Mutating a nanobody against a ribbon-helix-helix protein

The target is a ribbon-helix-helix domain-containing protein from an unclassified Pelagibacterium: MPTSEIADLLDGAAIDALAEPEFRVLSLKGERKGIRLEAIFWQALDQIAANLGVPRNTLVLWIISAAGHDRSNATSVLRSVIVAYLLDEFEHKKPRRRPLSAPVPAMTDPR

The starting nanobody, numbered sequentially like the target, is: EVQLVESGGGLVQAGGSLRLSCVASGISLKGRITAWYRQPPGNERDWVATIFEEDIRYADSVKGRFTVSRDNAKNTLYLQMNSLEPEDTATYYCWDLYYIIWGQGTLVTVSS

Co-folded model of the target and the binder:
Amino acid sequence: MPTSEIADLLDGAAIDALAEPEFRVLSLKGERKGIRLEAIFWQALDQIAANLGVPRNTLVLWIISAAGHDRSNATSVLRSVIVAYLLDEFEHKKPRRRPLSAPVPAMTDPR
Amino acid sequence: EVQLVESGGGLVQAGGSLRLSCVASGISLKGRITAWYRQPPGNERDWVATIFEEDIRYADSVKGRFTVSRDNAKNTLYLQMNSLEPEDTATYYCWDLYYIIWGQGTLVTVSS
């Protein structure tokens, strides 16, 4: 019987691990691009990619390409898309049989 | 400002076909990560397909029956649905990842 998995997740050591920056180099149209994101964001990208039926590195390159070639703020765009996607996903997992109440004001509202 | 508008839904018999359209305004669909989703009555939205440029990915449940295409001149995304089954009954939505925006949906009803 697992006795401490939830406690490990709630432990500050688990949060420190998720906050650890991870550097990865991806190929973008023949150029190498270094992307540094915290572990939690790489994990979120894995989940989003699975939900969209694409490999994770492909999704990352698609997001960067769609946001504009040569953007120096690639990690800012990635973190923003990740958070916006997850918050929108959370809204859509609520029961949808009734009209939706007003969304959280700071979040993108599905229309 | 930015809008996605689906159309082409309706009632069709099993085995039939429909073509859905998603017209975008305020953004160009060229260069966008967009998707089709569907929401069966009383259920959560299910992913159907994702498109970026010429790369298109499909859910296993629709492969070989559904085809996505985009007409950049009309700024329109299409979903051609063939060999429809009652389980395909749902409201179909188009969606843009970057703007996190949904259309209003178009209802497809497949009767036995």

All structures here are modeled, and every effect on binding is a computed estimate that no experiment has tested.

The first candidate makes three mutations in the nanobody's binding loops: G31S in CDR1, D55N in CDR2 and L97F in CDR3. In the parent, the best design so far, G31 grazes target A66, D55 rests on target W62, and L97 meets target I63 and V81. Is this variant worse at binding than the parent? Yes, it is predicted to be worse. F97 reaches additional target residues, I48, L52 and Y85, but the nanobody shifts and its framework residue W102 leaves target H92. The larger ring may gain its contacts at the expense of the overall fit.

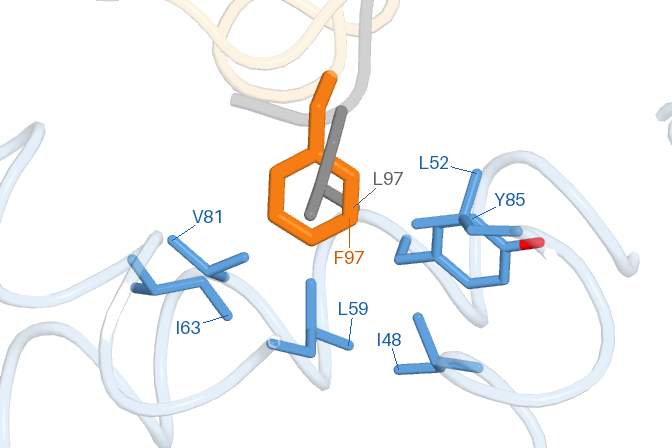
L97F is shown near target I48, L52, I63, V81 and Y85, with the old side chain gray, the new one orange and the target blue. Dashes in these pictures mark polar contacts in a single prediction; the text counts only contacts that most of the models share.

Binder I33 in CDR1 lies against target W62 and I63, R57 in CDR2 against target G53, and L97 against target I63 and V81. Is combining I33V, R57N and L97I harmful or helpful? Very harmful, according to the prediction. N57 gains a hydrogen bond to the backbone of target G53 and I97 keeps leucine's partners, but V33 loses target I63 and the pose shifts. Shortening this hydrophobic side chain may loosen the packing.

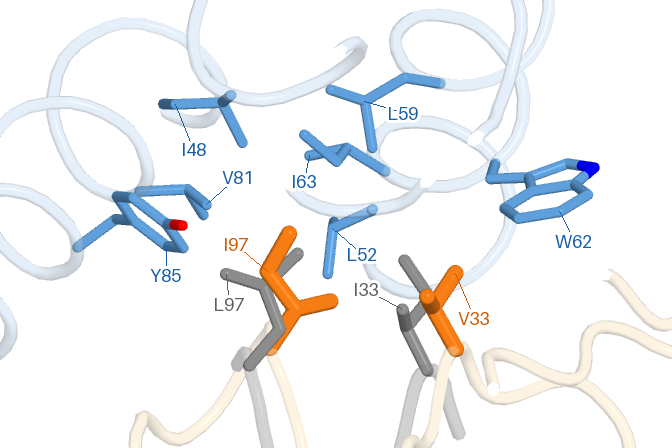
L97I and I33V are shown with target W62, I63 and V81.

Next, I33R replaces the isoleucine on target W62 and I63, while Y99A trims a CDR3 tyrosine that brushes target T108. Would dropping this candidate mean missing a better binder? No, predicted binding declines sharply. The nanobody docks differently, with R33 only skimming target A66 and A67, and A99 making a backbone hydrogen bond to target R97. A charged arginine probably suits the hydrophobic patch poorly.

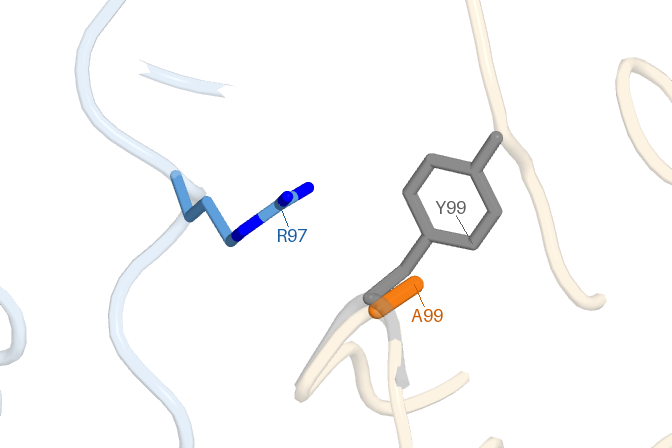
Y99A is shown beside target R97, with the old binder laid onto the new pose.

Binder G31 sits lightly by target A66, R57 touches target G53, and Y98 in CDR3 touches target A67. What do G31Y, R57I and Y98F do to the strength of the complex? Nothing notable in the model, so the parent stays. The pose shifts, F98 settles among target I63, A66, A67, V77 and V81, and binder D55 forms a salt bridge with target K29. Losing the hydroxyl plausibly lets the ring enter this nonpolar patch, though the added contacts bring no net gain.

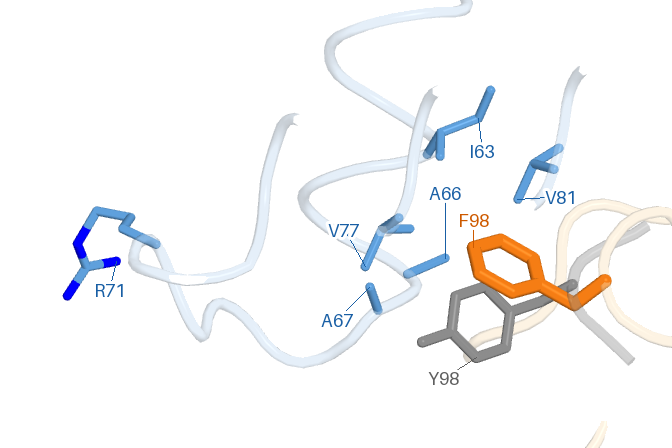
Y98F is shown among target I63, A66, A67, V77 and V81.

Both I33 and the CDR2 residue F52 lean on target W62, with I33 also meeting target I63, while Y99 skims target T108. Do I33T, F52Y and Y99I leave affinity intact? No, predicted affinity drops steeply, and the model cannot place the nanobody reliably. There are no new contacts to interpret, but two added hydroxyls beside a hydrophobic surface could be costly to bury.

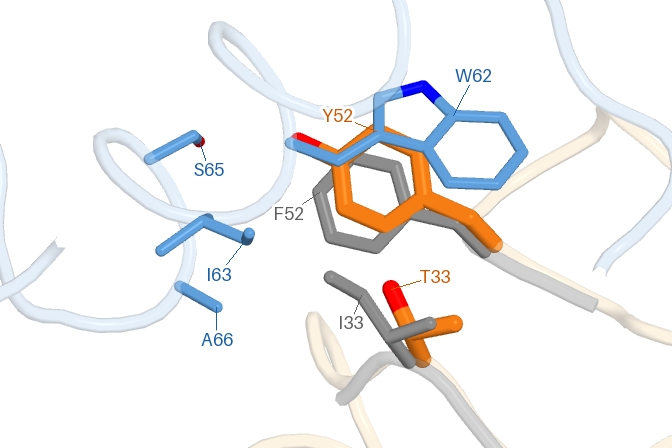
F52Y and I33T are laid onto the parent's pose near target W62, I63, S65 and A66.

Another candidate pairs Y98F with Y99L, replacing the tyrosines that touch target A67 and graze target T108. Does it bind worse than the parent? No, it is predicted to bind better, and it becomes the new parent. F98 again nestles among target I63, A66, A67, V77 and V81, L99 has no lasting contact, and binder I33 picks up target A66. Better hydrophobic burial is a likely contributor, but Y98F brought no net gain in different company, so the credit belongs to the pair.

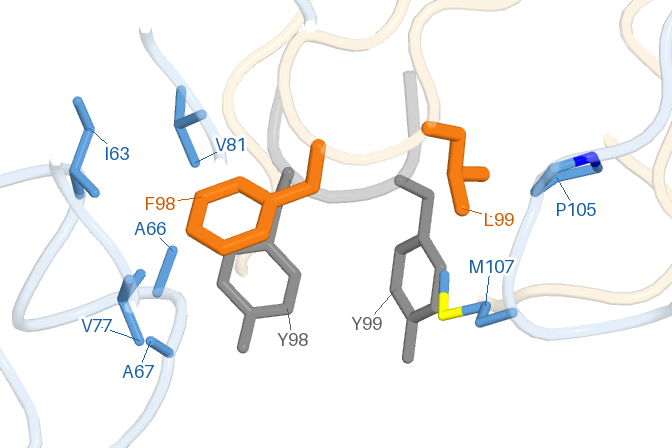
Y98F and Y99L are shown with target I63, A66, A67, V77, V81, P105 and M107.

In this parent, F52 covers target W62 and S65. In CDR3, W95 lies on target L52 and Y85, and I100 on target A84 and D88. Do F52Q, W95Q and I100E harm or help? They appear to harm predicted binding greatly, and no dependable pose emerges. Two aromatic surfaces are gone, and the new glutamate may be repelled by target D88.

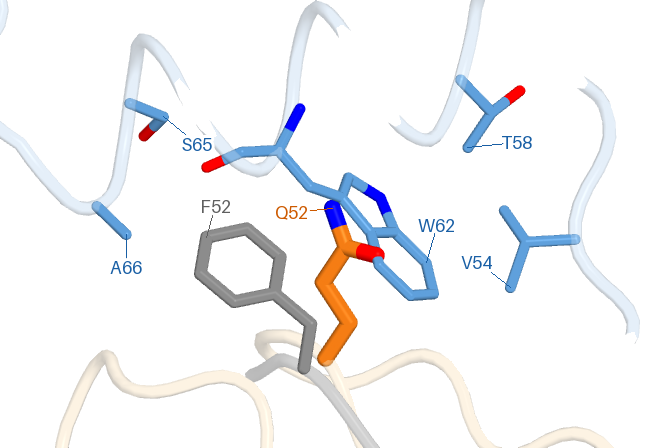
F52Q is laid onto the parent's pose near target T58, W62 and S65.

D55W and R57L put hydrophobic side chains at the CDR2 positions touching target W62 and G53. Would skipping this pair mean overlooking a better binder? No, modeled binding declines. W55 meets target K29 and W62, while L57 trades target G53 for V54 as the nanobody shifts. The original charged residues may suit this part of the interface better, though the contacts do not show why.

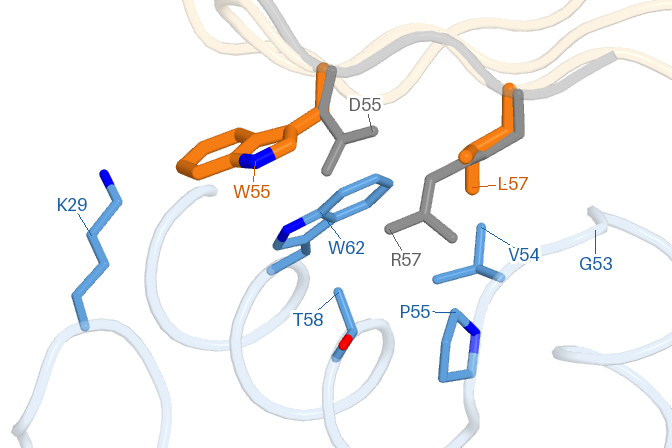
R57L and D55W are shown with target K29, G53, V54 and W62.

Binder I33 now contacts target W62, I63 and A66, and I100 contacts target A84 and D88. How do I33Y and I100N affect the strength of the complex? They are predicted to weaken it severely, leaving no trustworthy pose. Tyrosine may be too bulky for the space isoleucine fills, although the asparagine could share the blame.

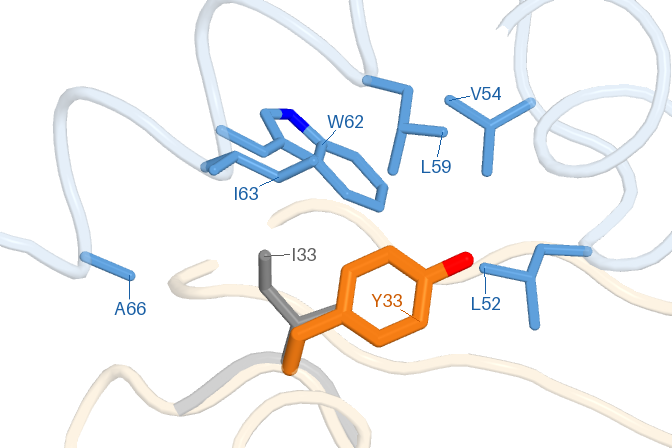
I33Y is laid onto the parent's pose beside target W62, I63 and A66.

T34L changes a CDR1 residue with no regular target contact. It comes with F98M, at the ring among target I63, A66, A67, V77 and V81, and I100Q, beside target A84 and D88. Is affinity left unchanged? No, predicted affinity actually increases, and all three mutations pass into the new parent. M98 keeps the ring's partners except target V77, and Q100 adds target Y85. Binder T50 also gains target W62, and L97 gains target L52. Flexible methionine and polar glutamine may let the surfaces settle together, though L34 could be helping indirectly.

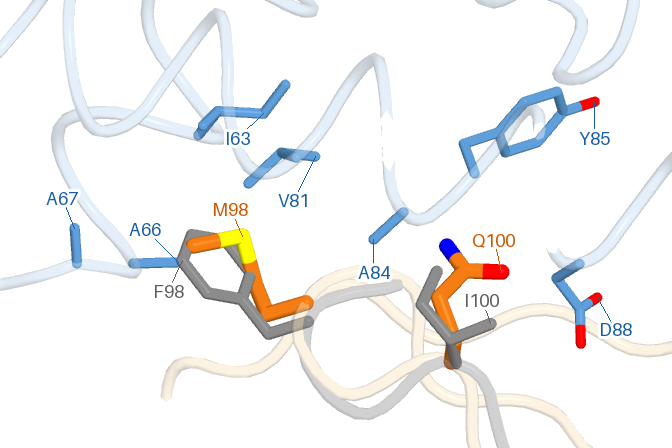
F98M and I100Q are shown with target I63, A66, A67, V81, A84, Y85 and D88.

Binder G31 brushes target A66, F52 covers target W62 and S65, and R57 meets target G53. Is a variant with G31D, F52D and R57D a worse binder than the parent? Yes, far worse in the prediction, with no reliable placement. Aspartates are costly to pull out of water, which probably makes them poor partners for this largely uncharged surface.

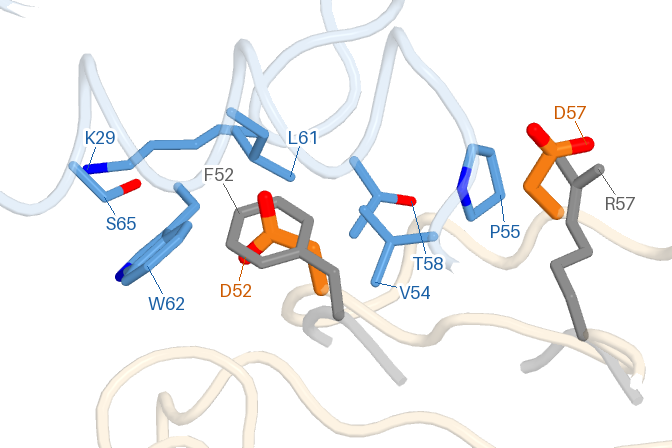
F52D and R57D are shown with target K29, V54, T58, W62 and S65.

The next candidate carries F52R, L97D and Q100L. The old side chains touch the target at W62 and S65, at L52, I63 and V81, and at A84, Y85 and D88, respectively. Is the set harmful or helpful? Strongly harmful, the model suggests, and it finds no convincing pose. Burying D97 among three hydrophobic residues is a likely problem, as is losing the F52 ring.

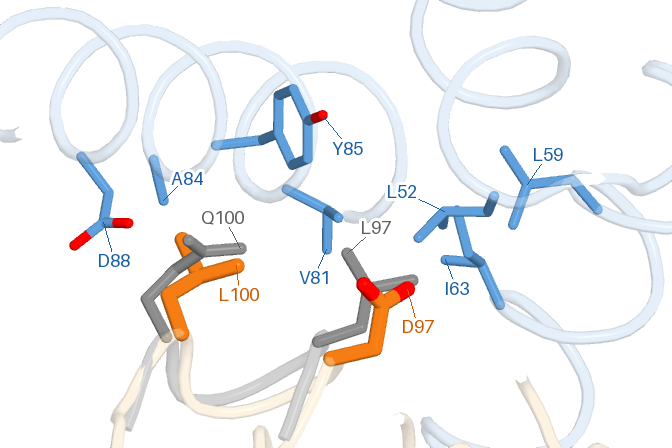
L97D and Q100L are laid onto the parent's pose near target L52, I63, V81, A84, Y85 and D88.

D55Y, R57F and Q100F place rings where the parent touches the target at W62, at G53, and at A84, Y85 and D88. Would leaving this candidate out cost us a better binder? No, binding is expected to fall. F57 spreads across target G53, V54, P55 and W62, but F100 keeps only target A84, and binder T50 loses target W62. Those losses may outweigh the extra packing.

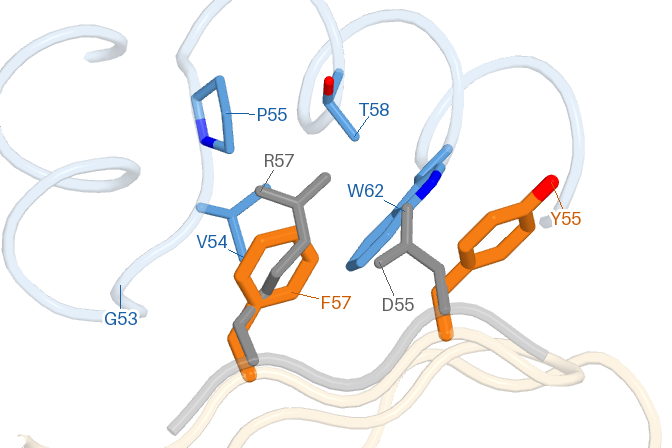
R57F and D55Y are shown with target G53, V54, P55 and W62.

Binder W95 rests on target L52 and Y85, and M98 on target I63, A66, A67 and V81. What do W95N and M98L do to the strength of the complex? They weaken it in the model. L98 keeps methionine's partners, but N95 makes no stable contact. As the pose shifts, binder L97 leaves target I63 and V81, and W102 leaves target H92. The large tryptophan may help seat its neighbors.

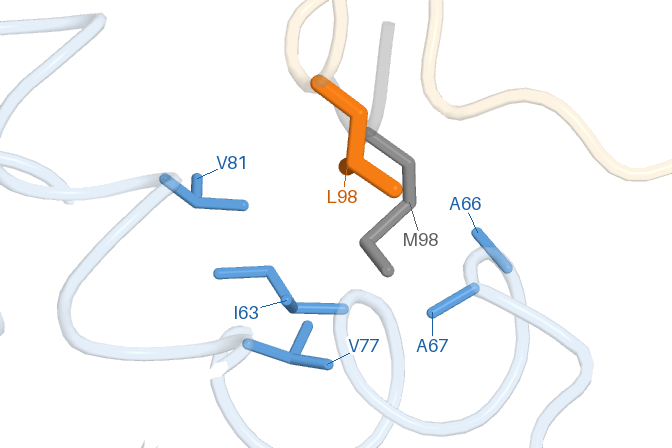
M98L is shown among target I63, A66, A67 and V81.

F52V shrinks the side chain on target W62 and S65, and R57M removes the charge beside target G53. Does affinity survive intact? No, computed affinity drops a long way. The nanobody adopts a different pose, with V52 on target W62, S65 and A66, and M57 on target T58, L61 and W62. The original pair may help set the docking orientation.

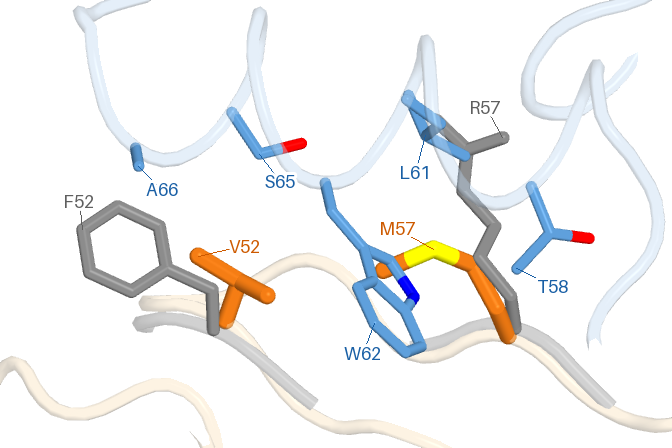
R57M and F52V are shown near target T58, L61, W62 and S65, with the old binder laid onto the new pose.

In CDR2, T50 hydrogen bonds to the backbone of target L52, and both T50 and D55 touch target W62. Does a candidate with T50S and D55Y bind worse than the parent? Yes, it is predicted to be much worse. Y55 stays on target W62, while S50 keeps the hydrogen bond but loses that tryptophan. The pose shifts, and binder R57 leaves target G53. Threonine's methyl group may matter, though these small changes do not fully explain so large a decline.

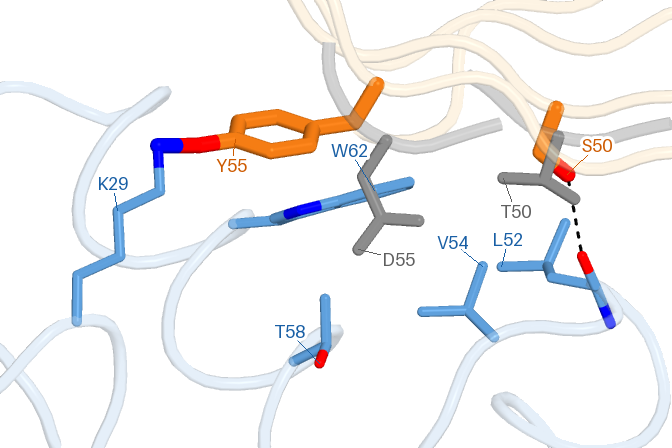
T50S and D55Y are shown with target K29, L52, V54 and W62.

The best design overall carries T34L, Y98M, Y99L and I100Q, and is predicted to bind far better than the start, with a confidently modeled interface: EVQLVESGGGLVQAGGSLRLSCVASGISLKGRILAWYRQPPGNERDWVATIFEEDIRYADSVKGRFTVSRDNAKNTLYLQMNSLEPEDTATYYCWDLMLQIWGQGTLVTVSS

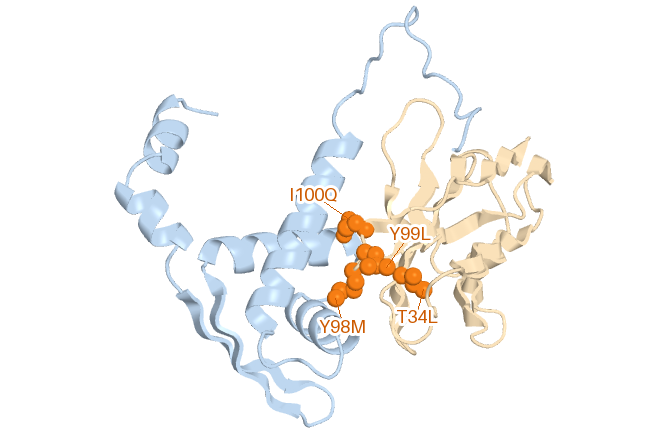
The final complex is shown with the target pale blue, the binder pale orange and the mutated side chains as orange spheres.

Against this target, the predictions favor closely fitted hydrophobic side chains on the helical surface. Binder I33 and F52 cover target W62, W95 lies on target L52 and Y85, and L97 and M98 share target I63 and V81. Polar contacts complete the interface: binder T50 hydrogen bonds to the backbone of target L52, and framework residues R45 and W102 to target H92 and D88. The gains come from combinations that put a nonpolar residue at binder position 98, leucines at 34 and 99, and glutamine at 100 beside target Y85 and D88.

The predictions also favor keeping binder I33, T50, F52, D55, W95 and L97, since every candidate that changes one fares worse, although none is mutated alone. No candidate replacing binder R57 improves on its parent either. The changes to avoid appear to be charged or polar groups in the hydrophobic center, reshaped side chains at binder positions 33, 52 and 97, and large rings at 55.